The surface to picture today lies on an anti-anti-sigma factor from Catenuloplanes. The binder covered a patch of helices and loops where leucines and alanines offered hydrophobic packing, with arginines, aspartates and a glutamine around them. All the structures were computed, and every statement about binding came from a prediction of interface quality rather than a measurement.

This was the target: MEIEIRDRFDQHTIAGVADVLDGAQAIRPHRLVLDLAGCTTIDASAVDLLLATHRRVWHDGGRLILRRPSCRVHRLLALAHIADVIEVELAAEPAVAVSGRAGPDGETQ

And this was the starting minibinder, 93 residues long: SLKEKKYAKHLKELEKLIKEVKALIGKNLSLSSYRKEVKKIIKEVEKLNPDIAEDARIYFADEDMNASNFKFNLKAFYQDIKTARDNLIRANQ

Here is the predicted structure of the unmutated complex.
Amino acid sequence: MEIEIRDRFDQHTIAGVADVLDGAQAIRPHRLVLDLAGCTTIDASAVDLLLATHRRVWHDGGRLILRRPSCRVHRLLALAHIADVIEVELAAEPAVAVSGRAGPDGETQ
Amino acid sequence: SLKEKKYAKHLKELEKLIKEVKALIGKNLSLSSYRKEVKKIIKEVEKLNPDIAEDARIYFADEDMNASNFKFNLKAFYQDIKTARDNLIRANQ
Repeated sequence: MEIEIRDRFDQHTIAGVADVLDGAQAIRPHRLVLDLAGCTTIDASAVDLLLATHRRVWHDGGRLILRRPSCRVHRLLALAHIADVIEVELAAEPAVAVSGRAGPDGETQ
Repeated sequence: SLKEKKYAKHLKELEKLIKEVKALIGKNLSLSSYRKEVKKIIKEVEKLNPDIAEDARIYFADEDMNASNFKFNLKAFYQDIKTARDNLIRANQ
């Protein structure tokens, strides 16, 4: 399952993101992917939600994965020590994947 | 040489800004006072590294930020300036 986070991931957007993550967790996915390519920044509220989501997905036997953080967001994740507990996938893309991307539903091919 | 003088000046300015942000992290100011000090430091950083200044403007764009998130972003700004200093040192070796 893949969820795209666009724009700010912070105290003002946290409730909306949490609702989407609660819905995604309810199906107990083997892999829950947060695509951060469109995410401009995170704050401490976002860090807390990521850690809570990690614990719940882990408890259900799945894994939370963060994908394609910008250099800025990656530094913020490192500041919060997120990579110590949550897998972060940098830009490891197949050659053709970029051309087919559209919207939050993403291609799973 | 002129290259050595530019390096020493740039390093001195970065170290000054690192100390200013570190001192600010240790204070207990109102958010309005913090924003005033941060805005001043961002202007100084922009003279040295425009990309770091832009990242800082993004960190602090939310005018309704709570104190915990402000402190998190202040630490991020501090670390970004330290990284710029470390990169400058590495590039001069």

On the binder's fourth helix, Phe72 rested against target Asp43, Ala44, Val47, Leu79 and Ala80. Binder Asn69 hydrogen-bonded to target Gln11, Asp43 and Ser45 and to the backbone of Ala44 and Ser45. From the binder's third helix, Ile58 and Tyr59 leaned on target Arg72. Binder Asp55 formed salt bridges with target Arg72 and Arg75, and binder Asp80 also paired with Arg75. Each variant was built on, and compared with, the best design so far, which I'll call the parent sequence.

The first variant had arginine in place of Ser68 and leucine in place of Phe72, and predicted binding was reduced. Where the serine had grazed target Ala44, the arginine packed against it and formed a salt bridge with target Asp48. But the leucine traded the ring's broad contacts for target Leu76 alone, and binder Asn66 and Asn69 lost their hydrogen bonds to target Gln11. Those losses probably outweighed the new charge pair.

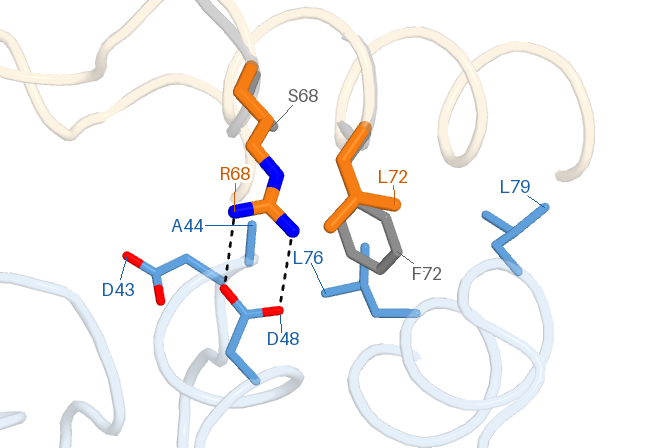
Arginine in place of Ser68 and leucine in place of Phe72, with the old binder laid onto the new pose, old side chains gray, new ones orange, and target Asp43, Ala44, Asp48, Leu76 and Leu79 blue. Each close-up shows one of several predicted models, with close polar atoms joined by dashes; the text follows the consensus of the predictions, so the two can differ.

Phenylalanine in place of Tyr7 left predicted binding essentially unchanged. Neither ring, on the binder's first helix, kept any regular contact with the target, so the hydroxyl apparently mattered little. The parent sequence stayed as it was.

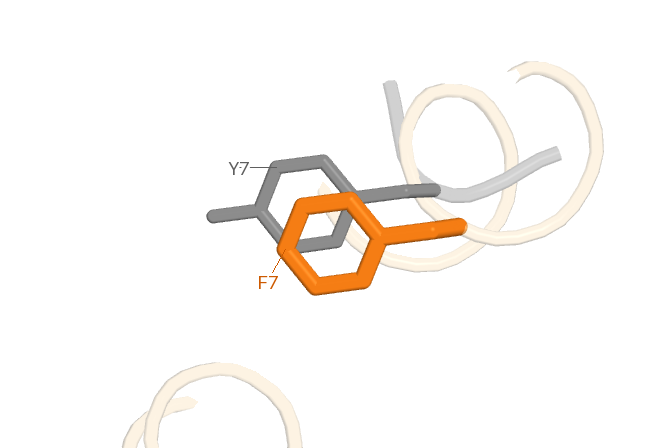
Phenylalanine in place of Tyr7, with no target residue near enough to draw.

With valine in place of Ser68 and glutamate in place of Asn69, predicted binding was greatly reduced, and the binder could not be placed reliably. Asparagine's amide can both donate and accept hydrogen bonds. Glutamate's carboxylate cannot donate, and it would bring negative charge beside target Asp43. That is a plausible cause, though the valine may have contributed.

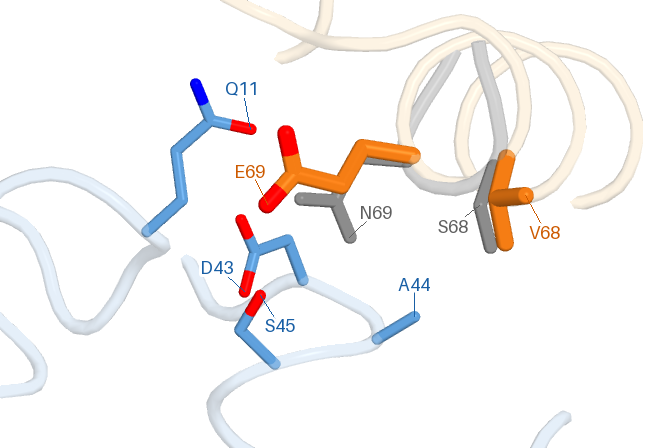
Valine in place of Ser68 and glutamate in place of Asn69, overlaid on the earlier pose beside target Gln11, Asp43, Ala44 and Ser45.

Pairing valine in place of Ser68 with tyrosine in place of Ala76 gave a much poorer predicted binder. The alanine, on the fourth helix, had just brushed target Leu76 and Leu79, and a large ring may not have fitted there. With two mutations and no trustworthy model of the complex, that remained a guess.

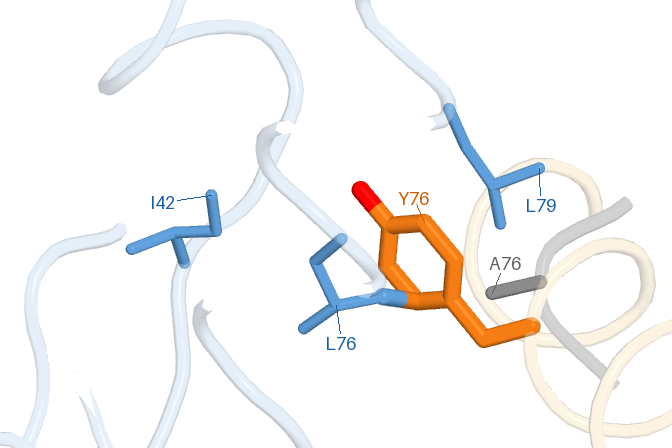
Tyrosine in place of binder Ala76, with target Ile42, Leu76 and Leu79.

Phenylalanine in place of Tyr59 was expected to hurt badly. The tyrosine had lain against target Arg72 and Leu76, and removing only its hydroxyl left the binder's position uncertain. No hydrogen bond from that hydroxyl to the target had been seen, so the contacts did not explain so large an effect.

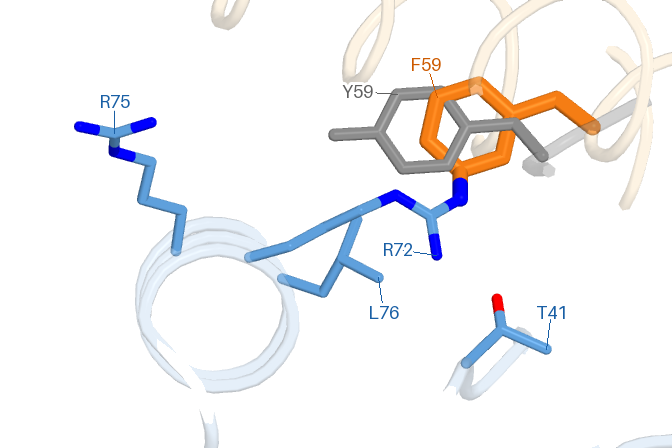
Phenylalanine in place of Tyr59, among target Thr41, Arg72, Arg75 and Leu76.

Threonine in place of Phe72 sharply reduced predicted binding, and no dependable arrangement of the two proteins emerged. The ring had stretched from target Ala44 across to Leu79 and Ala80. A short, branched, partly polar side chain presumably could not cover that hydrophobic ground.

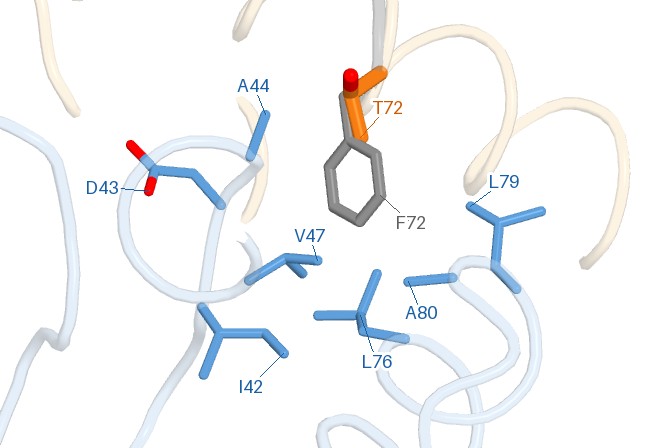
Threonine in place of Phe72, superimposed on the earlier pose near target Ala44, Val47, Leu79 and Ala80.

A variant carrying isoleucine in place of Tyr59 and serine in place of Phe72 was a far poorer predicted binder. It gave up the ring against target Arg72 and Leu76 as well as the ring against target Ala44 and Leu79, and it did not dock convincingly. Each position had already been sensitive on its own, so either mutation might have sufficed.

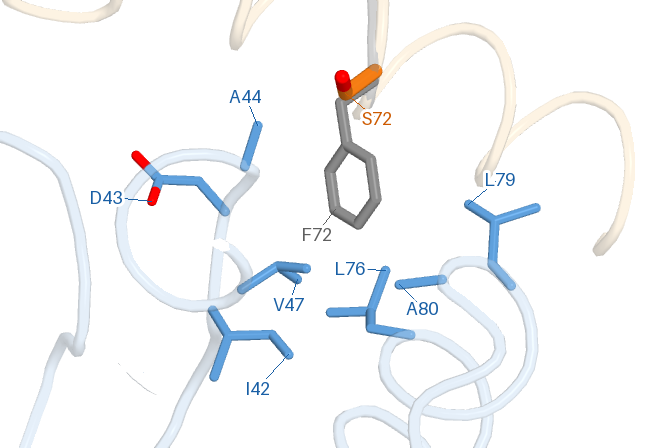
Serine in place of Phe72, set onto the earlier pose with target Ala44, Val47, Leu76 and Leu79.

Next came glutamate in place of Ile58 and tryptophan in place of Ala61, both on the third helix, and predicted binding was strongly reduced. The isoleucine had packed against target Thr41 and Arg72, whereas the glutamate hardly reached Arg72. The tryptophan lost the alanine's faint contact with target Arg8. Binder Lys75 picked up target Leu79, but packing was lost between binder Asp55 and target Arg72, and between binder Tyr59 and target Leu76. An acid near an arginine was seemingly no substitute for a close fit, although the bulky tryptophan may share the blame.

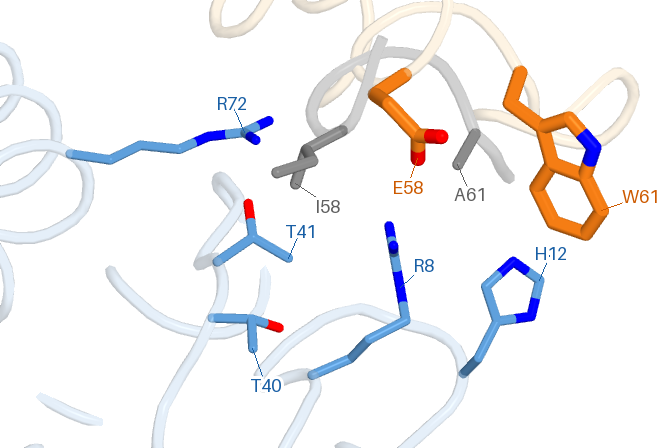
Glutamate in place of Ile58 and tryptophan in place of Ala61, with target Arg8, His12, Thr40, Thr41 and Arg72.

Glutamate in place of Asp64, together with glycine in place of Ala76, was expected to hurt a great deal. Binder Asp64, in a loop, had made a backbone hydrogen bond with target Gln11. A longer side chain might have disturbed that loop, while glycine might have loosened the fourth helix. The modelled complex was too uncertain to tell.

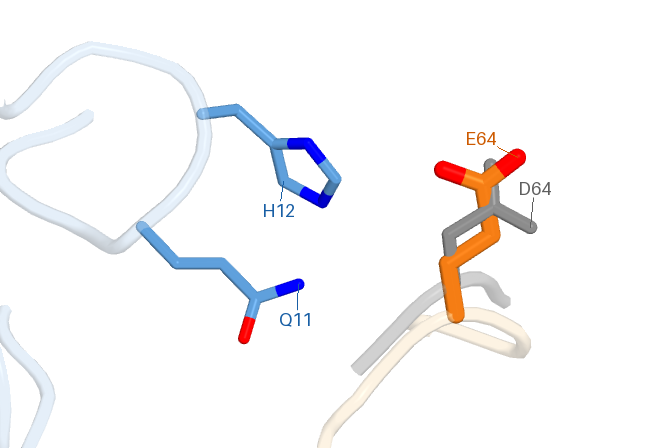
Glutamate in place of Asp64, beside target Gln11 and His12.

Putting arginine in place of both Asn66 and Ser68 produced a much poorer predicted binder, with no well-defined position on the target. The asparagine, in the binder's loop, had held target Gln11 through backbone and side-chain hydrogen bonds. Losing its amide, or crowding two long positive side chains together, could have been responsible.

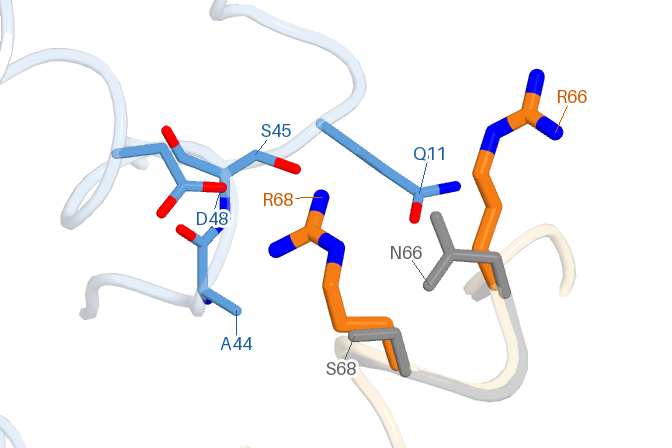
Arginines in place of Asn66 and Ser68, overlaid on the earlier pose with target Gln11, Ala44, Ser45 and Asp48.

With lysine in place of Ser68 and histidine in place of Lys71, predicted binding was greatly improved. The new lysine packed against target Ala44 and formed a salt bridge with target Asp48, which serine could not do. Binder position 71 had no lasting target contact before or after. That points toward the lysine, but neither mutation was tested alone. Recall that arginine made the same contacts in the first variant, where the binder also lost Phe72. Both new mutations entered the parent sequence.

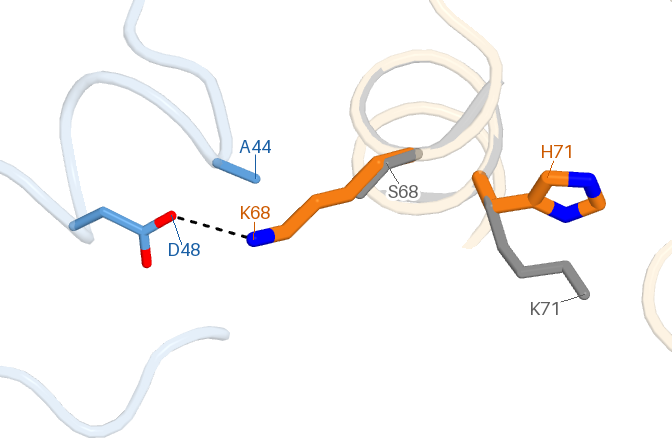
Lysine in place of Ser68 and histidine in place of Lys71, with target Ala44 and Asp48.

On that background, valine in place of Ala76 reduced predicted binding severely. The alanine's light contact with target Leu76 and Leu79 might have looked like room to grow, yet the variant found no convincing fit. Perhaps the space was tight, or the branched side chain suited the helix poorly. The tyrosine and glycine variants, despite their accompanying mutations, were also consistent with a need for a small, helix-friendly residue.

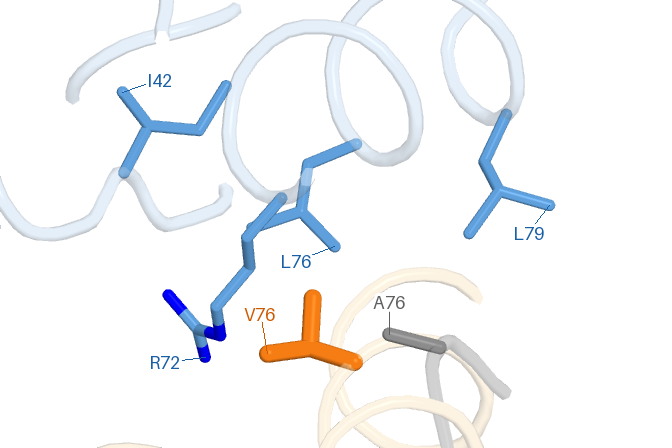
Valine in place of binder Ala76, near target Ile42, Arg72, Leu76 and Leu79.

Leucine in place of Asn73 was expected to help. On the fourth helix, the asparagine had skimmed only target Ile42, while the leucine lightly touched target Asp43 and Leu76 as well. Next door, binder Phe72 gained packing against target Ala80 and lost it against Val47. A nonpolar side chain may have suited the edge of this hydrophobic patch better, and the leucine was carried forward.

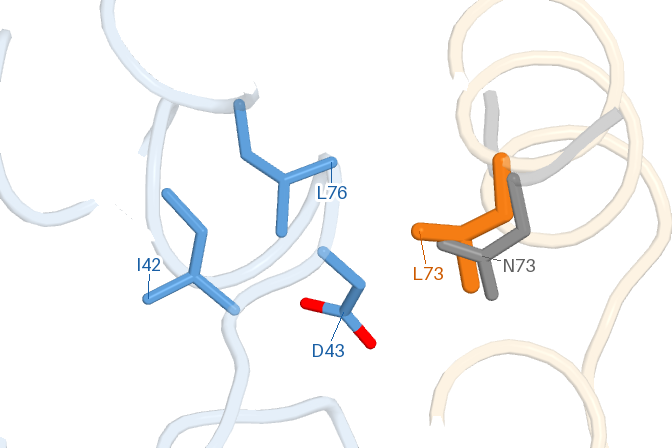
Leucine in place of Asn73, with target Ile42, Asp43 and Leu76.

Valine in place of Asn66 and glutamine in place of Lys68 made a far poorer predicted binder, one that could not be positioned with confidence. Neutral glutamine could not keep the salt bridge to target Asp48, and valine may have reshaped the loop that made a backbone hydrogen bond with target Gln11. Their effects could not be separated.

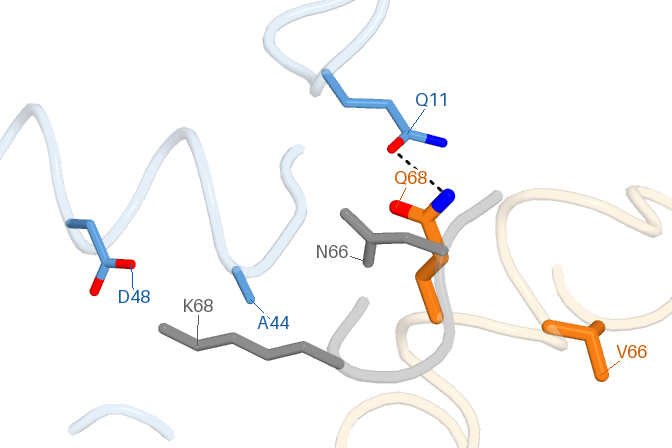
Valine in place of Asn66 and glutamine in place of Lys68, beside target Gln11, Ala44 and Asp48.

Asparagine in place of Phe72 was expected to hurt severely. In the parent sequence, the ring had covered target Asp43, Ala44, Leu76, Leu79 and Ala80, and without it there was no reliable complex. Like threonine, asparagine was probably too small and too polar for that surface.

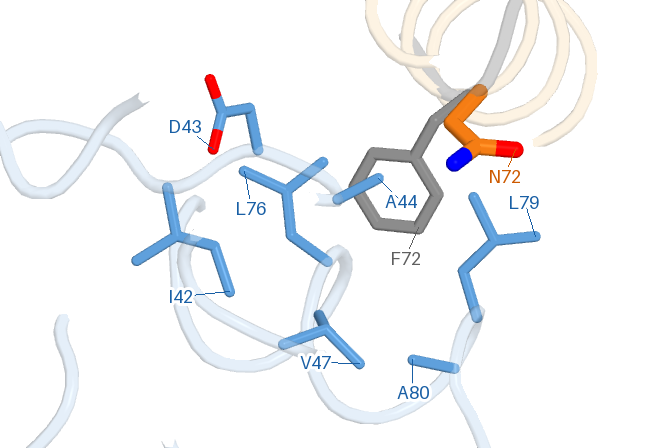
Asparagine in place of Phe72, laid onto the earlier pose among target Asp43, Ala44, Leu76, Leu79 and Ala80.

Phenylalanine in place of His10 and aspartate in place of Ser30 gave a better predicted binder. Neither position, one in the binder's first helix and one in a loop, made persistent contact with the target before or after. The contacts therefore offered no explanation, though an effect on the binder's own fold was possible. Both mutations were kept.

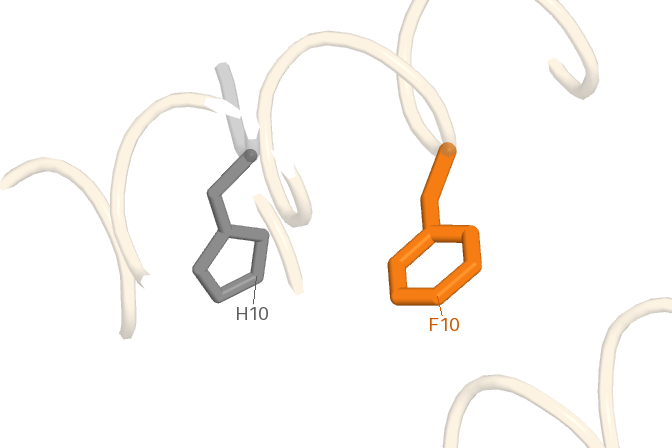
Phenylalanine in place of His10, with the old binder laid onto the new pose and no target residue close enough to show.

That variant was the best overall, and a far better predicted binder than the starting design. It carried Phe10, Asp30, Lys68, His71 and Leu73.

Here is its sequence: SLKEKKYAKFLKELEKLIKEVKALIGKNLDLSSYRKEVKKIIKEVEKLNPDIAEDARIYFADEDMNAKNFHFLLKAFYQDIKTARDNLIRANQ

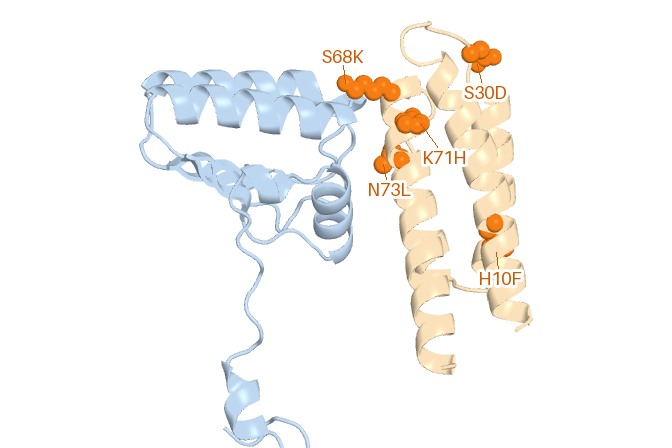
The whole final complex, with the target pale blue, the binder pale orange and side chains that differ from the start as orange spheres.

So what did this target want? The predictions favored a large hydrophobic ring, phenylalanine, at binder position 72, spanning target Ala44, Leu76, Leu79 and Ala80, with leucine beside it at 73 and a small alanine at 76. On the third helix they favored tyrosine at 59, hydroxyl included, and isoleucine at 58, both against target Arg72. Around that packing, they favored binder asparagines at 66 and 69 for hydrogen bonds to target Gln11 and the stretch from Asp43 to Ser45, and lysine at 68 facing target Asp48. The evidence for binder positions 58, 66, 68 and 69 came only from paired mutations, and binder Asp55 and Asp80 kept their salt bridges to the target's arginines without being tested. The predictions argued against shrinking binder position 72 or making it polar, changing the size of the residue at 76, and giving up established packing or hydrogen bonds for a new charge.